Our target is a bacterial head decoration protein: MEFMEKTHAGEFVVSEAAGNRSREGVTVLSGAALEAATVLGKRTKSNVATQADPGNTGDGTFAATPTVGAKAEAGDYTLICIAAAAGGGTFEALTPSGYRLSDVTVGQAYASEHLNFTLNGGANDFAIGDTITVTVSGDEKVVRIDPAAVDGTQEAFGVLFDRVDAAAADKPGVAIVRDAEVNGSEIGWPDGIADADKAAAIANLAAQGILVRDAI

Our starting design is a 67-residue minibinder: DDDDDDDDYTEEEIEELARRYLERDPGGLTFADVRELFREMLEQSGNPSLAVRIYVAMYREVKARQR

In silico complex, binder last:
Amino acid sequence: MEFMEKTHAGEFVVSEAAGNRSREGVTVLSGAALEAATVLGKRTKSNVATQADPGNTGDGTFAATPTVGAKAEAGDYTLICIAAAAGGGTFEALTPSGYRLSDVTVGQAYASEHLNFTLNGGANDFAIGDTITVTVSGDEKVVRIDPAAVDGTQEAFGVLFDRVDAAAADKPGVAIVRDAEVNGSEIGWPDGIADADKAAAIANLAAQGILVRDAI
Amino acid sequence: DDDDDDDDYTEEEIEELARRYLERDPGGLTFADVRELFREMLEQSGNPSLAVRIYVAMYREVKARQR
């Protein structure tokens, strides 16, 4: 009795690819102890950095560090000035994958499902061809899935293989991330997760080849 | 009666166009050179979106070469 744990390592795994090809090492972010079978999200979009090209004519800056929206892509967004105006200007915006977003008007709040910011003019006006890179990245650390997040942890990345006590510091762990079947009654969800969010996470896992099974 | 009145290019075609612009100068193009090419493309083109796509491909390649 006293040595029984909740879920032991791998008890939730029904089947998996040979040679542990379904498993990867992860870093569990400090702040919590996670039990075996916890559904994980990964911090892929938790950091935003900006870089104005040193050769730009304009020296305007963002009012604050841009924030990501729910559809943000990790990687480099590119803002390119396509029209100059005194105290203003227009930038075209491209996602890392090459999709064109709505144009940016200097001095006006830019709100989208990708990025949110205000780019202000500076002492020198922007000129056509001025380029600003907005880089969305993350530290790739894992946490319990958070459906309300926008930093990548809202999407199911995998399922934690064994308990990891990261309450005081980051800790290494192992996650099932592909090519496996897992017992749906044994995997762990955040308290109060909405049915729609659970279904979306199960679809995320299925897209990676992790099939959530109701009882065998 | 071919339906090519749009200017859709594949990503492979954009990358090839960008590469051709970059290879026109064996000493290598700077970001300033790439920006000037963009301004020329934008001025000559009725398709600003195409100019932007080619520019971004060139810009990213020059950036990658400097790492």

The site is a set of strands and nearby loops, where the target's hydrophobic Ile80, Ile82, Leu94 and Ile128 lie among polar residues such as Asp53, Thr78, Glu92, Asp130 and Thr131. The binder faces it with its third and fourth helices. Every structure and outcome here is computed, and none has been checked by experiment.

We begin with Phe38Trp, Val56Ser and Tyr59Lys, which our model estimates greatly diminish binding. Originally, Phe38 rests on the target's Ile80, Ile128 and Gly129, Val56 meets Thr78 and Leu94, and Tyr59 hydrogen-bonds to Asp53. The mutant cannot be placed reliably, and we cannot single out a cause. The starting design remains the current lead.

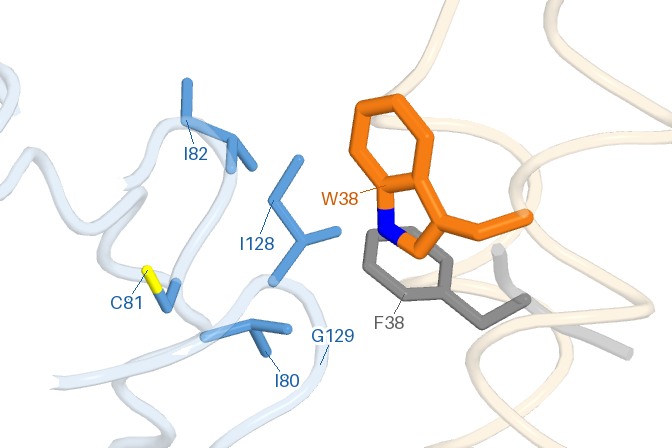
Phe38Trp is overlaid on the earlier pose near target Ile80 and Ile128, with the old side chain gray, the new orange and the target blue. These views use one predicted model apiece and draw its polar contacts as dashes; a bond that most other predictions lack is treated as absent in the text.

With Val56Gln, in helix four, the mutant is predicted to be a stronger binder. Valine touches the target's Thr78 and Leu94, whereas the longer glutamine reaches Ile80. Elsewhere, binder Ser49 gains a hydrogen bond to Glu92, while Arg35 loses its salt bridge to Asp53 and Arg39 its bond to the Ile128 backbone. The benefit may therefore come from the whole interface resettling. This becomes the current lead.

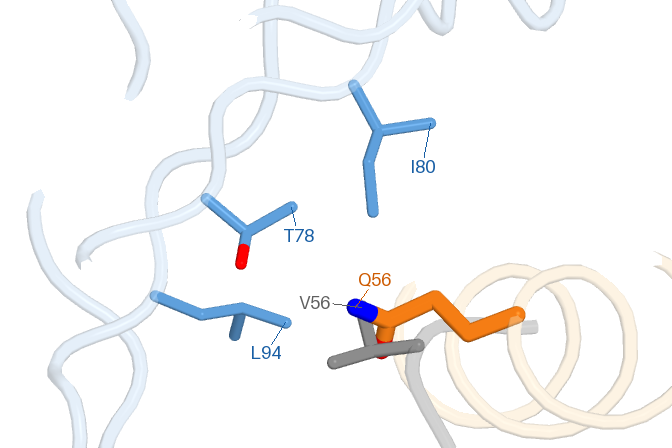
Val56Gln is shown with target Thr78, Ile80 and Leu94.

The Phe38Ile, Arg39Glu and Leu42Ile mutant shows far poorer predicted binding. All three original residues, in helix three, lean on the target's Ile128, and afterward no dependable arrangement emerges. Branching close to the backbone may spoil the packing, or glutamate may disagree with this acidic site.

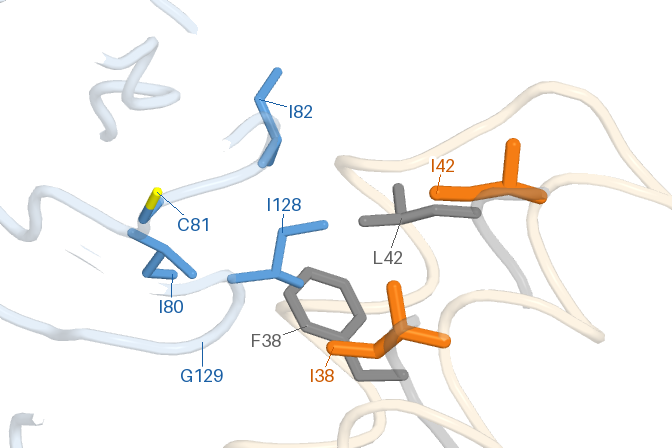
Phe38Ile and Leu42Ile are overlaid on the earlier pose near target Ile82 and Ile128.

Pairing Arg39Lys with Tyr55His seems, in the model, to hurt badly. In the current lead, Arg39 touches the target's Ile128, while Tyr55 covers Ile80 and hydrogen-bonds to the Gly129 backbone. Histidine may be too short for that bond, but the mutant's position is uncertain and the lysine could also matter.

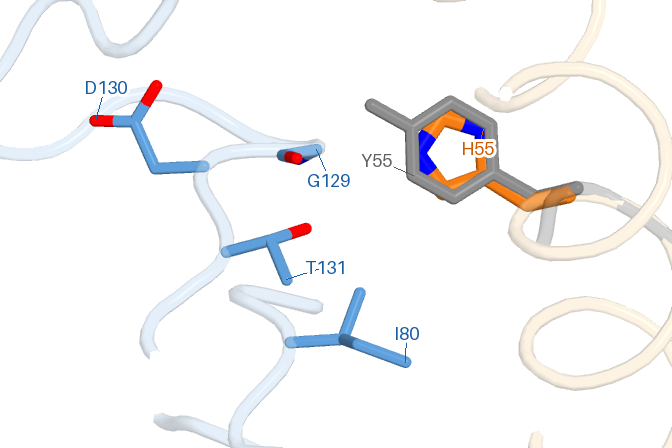
Tyr55His is overlaid on the earlier pose near target Ile80 and Gly129.

With Arg35Lys and Leu42Val installed in helix three, we expect a superior binder. Lysine keeps arginine's bond to the target's Gly55 backbone and its salt bridge with Asp130, and now also lies against Asp130. The smaller valine keeps Ile128 but gives up Ile82, which binder Pro48 picks up, and binder Ser49 meets Arg100. We cannot divide the credit, and both edits enter the current lead.

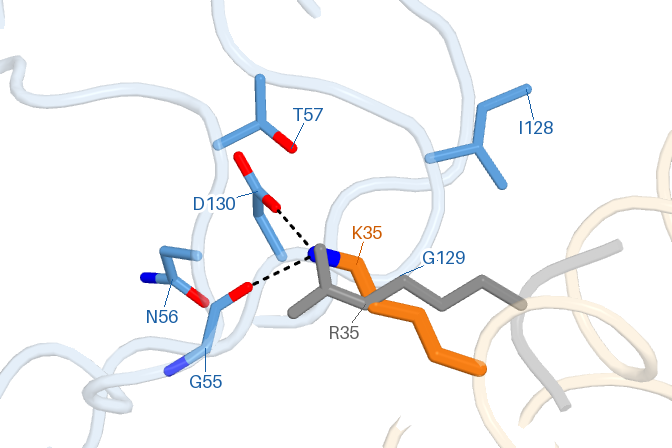
Arg35Lys is shown with target Gly55, Gly129 and Asp130.

Our model estimates that Tyr55His alone sharply diminishes binding. Tyrosine's ring spans the target's Ile80 and Gly129 and offers the latter a hydrogen bond; with histidine, the binder finds no convincing seat. That reach appears important in this background.

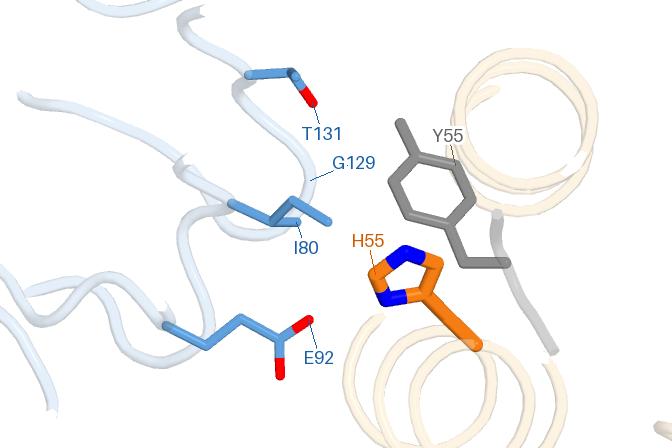
Tyr55His is shown with target Ile80, Gly129 and Thr131.

The mutant combining Pro48Ala, Val52Ser and Tyr55His is predicted to be a much weaker binder. Beforehand, Pro48 touches the target's Ile82, Val52 touches Ile80 and Glu92, and Tyr55 also covers Ile80. Each edit trims nonpolar surface from helix four, a possible cause, though we have no trustworthy complex to inspect.

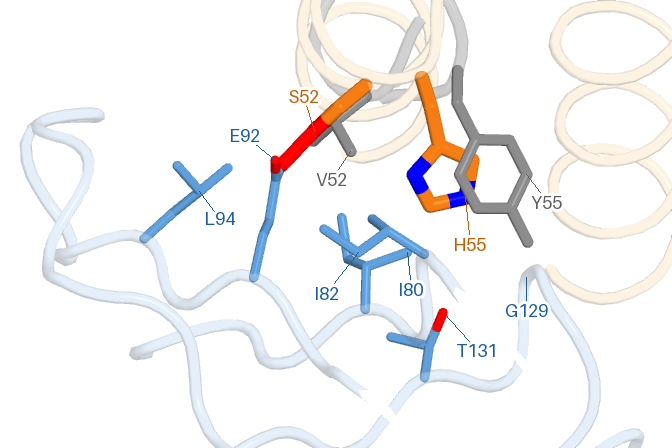
Val52Ser and Tyr55His are shown with target Ile80, Ile82 and Glu92.

The Val42Leu, Val52Ser and Tyr55His mutant shows better predicted binding. Ser52 trades valine's contact with the target's Ile80 for a hydrogen bond to Glu92, a natural partner for a hydroxyl. His55 stays on Ile80 and bonds to Thr131 instead of Gly129. The restored Leu42 only grazes Ile82 and Ile128. Meanwhile, binder Phe31 reaches Asp53, Lys35 bonds to Thr57 and Arg53 meets Leu94, as Gln56 leaves Ile80.

Notice that this differs from the previous mutant only in having Leu42 and Pro48. One or both apparently let the polar pair work, though the contacts do not show how. All three edits carry into the current lead.

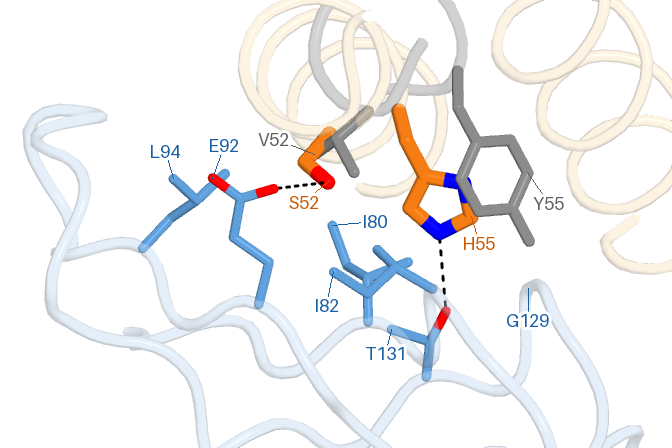
Val52Ser and Tyr55His are shown with target Ile80, Glu92 and Thr131.

The Gln66Ala edit seems to do essentially nothing to predicted binding. This position is in the binder's terminal loop, where neither side chain makes lasting contact with the target. We keep glutamine.

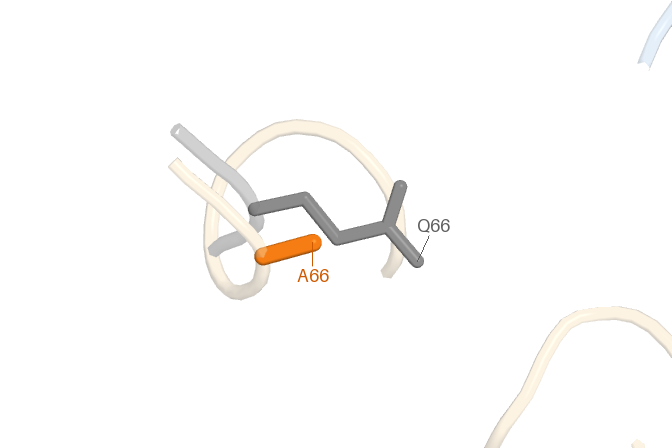
Gln66Ala is shown with no target residue near enough to draw.

With Glu11Gln, Lys35Arg and Phe38Leu installed, we expect a far inferior binder. Glu11, in helix two, only brushes the target, but Lys35 bonds to its Thr57 and Asp130, and Phe38 sits among Ile80, Ile82 and Ile128. The new contacts are unresolved. Since earlier leads accommodate Arg35, losing the aromatic ring is a plausible cause, but it is not isolated.

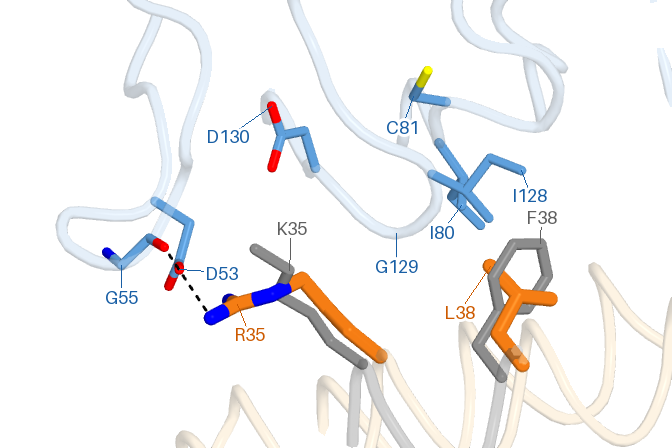
Lys35Arg and Phe38Leu are shown with target Ile80, Ile128 and Asp130.

Our model estimates that Ser52Asn greatly diminishes binding. Serine hydrogen-bonds to the target's Glu92, and asparagine yields no reliable fit. Both valine and serine have served here, so the amide's extra length or its geometry may be the trouble.

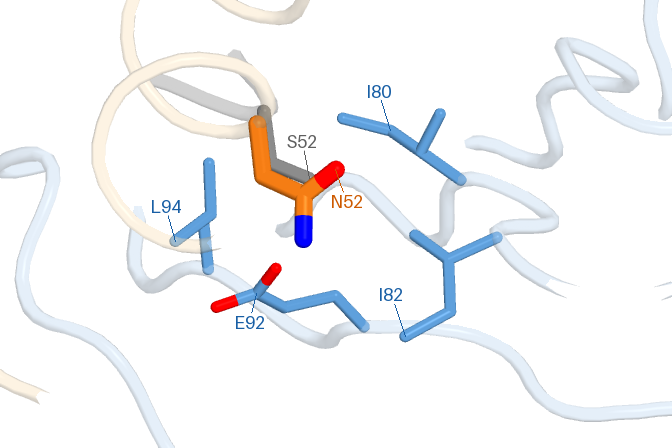
Ser52Asn is overlaid on the earlier pose near target Ile80 and Glu92.

Carrying His55Val and Gln56Asn, the next mutant is predicted to be a much weaker binder. In the current lead, His55 bonds to the target's Thr131, while Gln56 now bonds to Thr78 and the Thr95 backbone and lies against Leu94. Valine's side chain cannot hydrogen-bond and asparagine has less reach; either could explain why the model cannot settle on a placement.

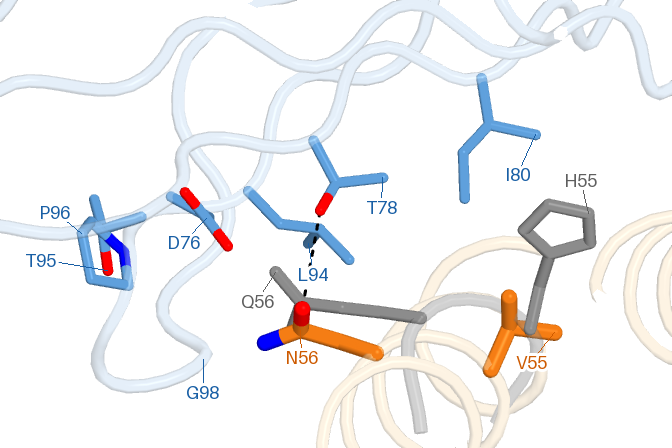
His55Val and Gln56Asn are shown with target Thr78, Ile80 and Thr95.

The Lys35Ile and Pro48His mutant shows far poorer computed binding. Isoleucine cannot replace lysine's salt bridge with the target's Asp130, and histidine puts a larger, polar ring where proline meets Ile82. With no clear bound structure, both remain suspects.

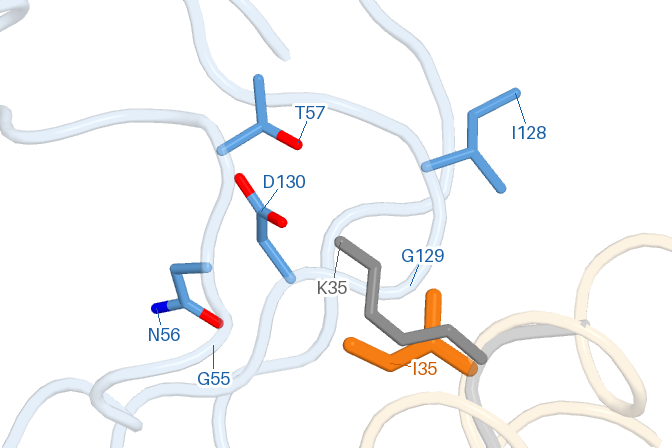
Lys35Ile is overlaid on the earlier pose near target Thr57 and Asp130.

The Arg60Tyr edit seems to hurt predicted binding severely. From helix four, arginine hydrogen-bonds to the target's backbone at Asp76 and Pro96. A rigid ring with one hydroxyl probably cannot bridge those carbonyls, and the binder's position becomes uncertain.

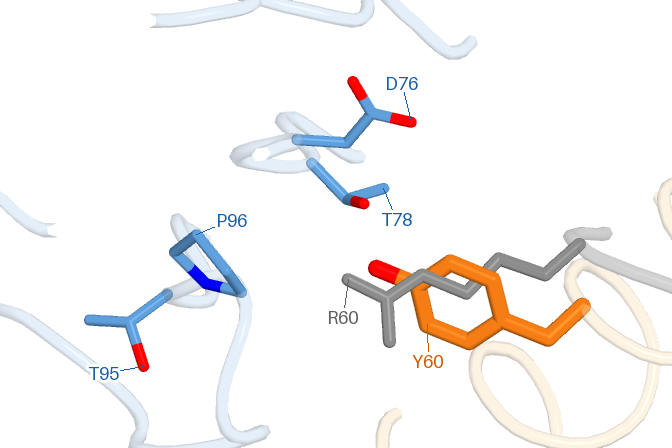
Arg60Tyr is shown with target Asp76 and Pro96.

With Gln56Val installed, we expect a greatly inferior binder. This reversion removes the amide that bonds to the target's Thr78 and Thr95, leaving no credible complex. Valine does sit on the target in the starting design, so the interface may have grown more dependent on glutamine.

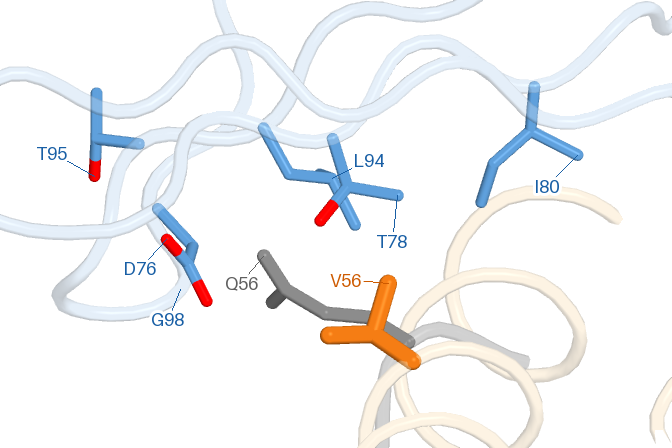
Gln56Val is shown with target Thr78, Leu94 and Thr95.

Our model estimates that Glu11Tyr with Lys35Tyr steeply diminishes binding. Glu11 merely skims the target's Ser97 and Gly98, whereas Lys35 pairs its charge with Asp130. Losing that charge is a likely factor, but the mutant's fit is undetermined, and either new ring might crowd the interface.

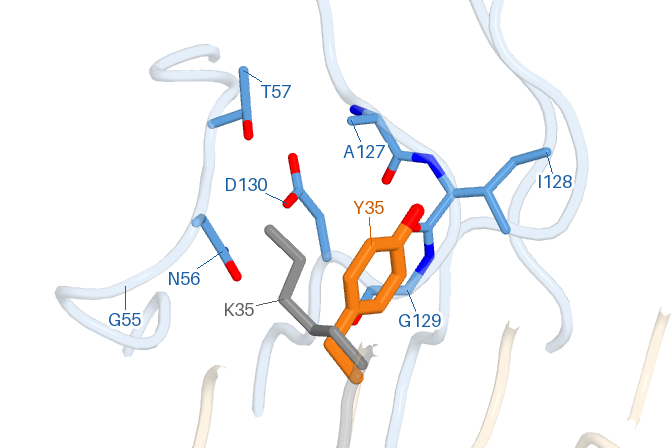
Lys35Tyr is overlaid on the earlier pose near target Thr57 and Asp130.

The mutant with Lys35Ser, Arg53Ile and His55Ile is predicted to be a far weaker binder. It replaces the side chains that bond to the target's Thr57, Asp130 and Thr131, along with the arginine resting on Leu94. No secure placement results, perhaps because several polar links go at once.

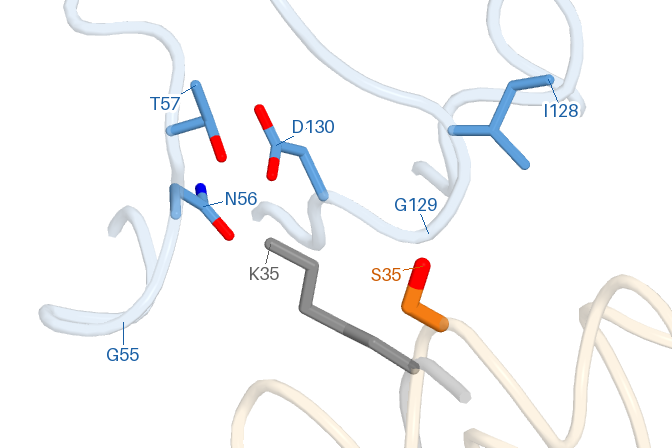
Lys35Ser is overlaid on the earlier pose near target Thr57, Gly129 and Asp130.

So the best design overall is the current lead, carrying Arg35Lys, Val52Ser, Tyr55His and Val56Gln, with position 42 back at leucine. It is predicted to bind far better than the start, and its interface is modelled with confidence.

Here is its sequence: DDDDDDDDYTEEEIEELARRYLERDPGGLTFADVKELFREMLEQSGNPSLASRIHQAMYREVKARQR

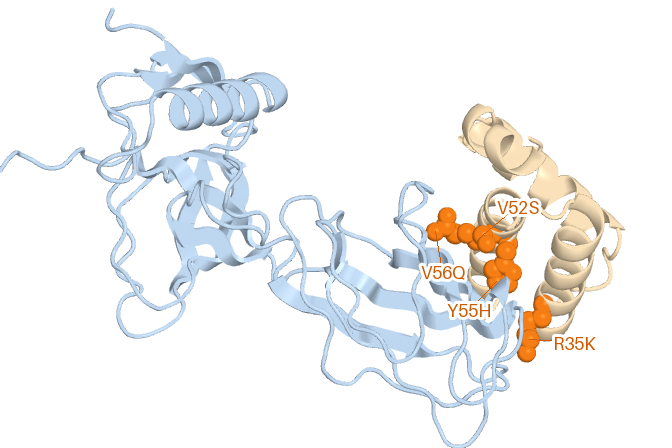
The whole final complex shows the target in pale blue and the binder in pale orange, with side chains that differ from the start as orange spheres.

What, then, does this target want? On binder helix three, the predictions favor lysine at 35 for the target's Thr57 and Asp130, and phenylalanine at 38 for its isoleucine cluster, flanked by Phe31 and Arg39. On helix four, they favor proline at 48 against Ile82, then hydrogen-bonding side chains of suitable length: a small serine at 52 for Glu92, histidine at 55 for Thr131, glutamine at 56 for Thr78 and Thr95, and arginine at 60 for the target's backbone. Binder Tyr59 and Lys63 engage the target's Asp53.

Single edits support the choices at 52, 56 and 60, while those at 35, 38 and 48 rest on combined edits. The predictions argue against asparagine at 52, shorter side chains at 56, tyrosine at 60 and, less directly, removing the charge at 35 or resizing the side chain at 38. They also warn against judging a residue apart from its neighbours: histidine at 55 is favored here only alongside Leu42, Pro48 and Ser52.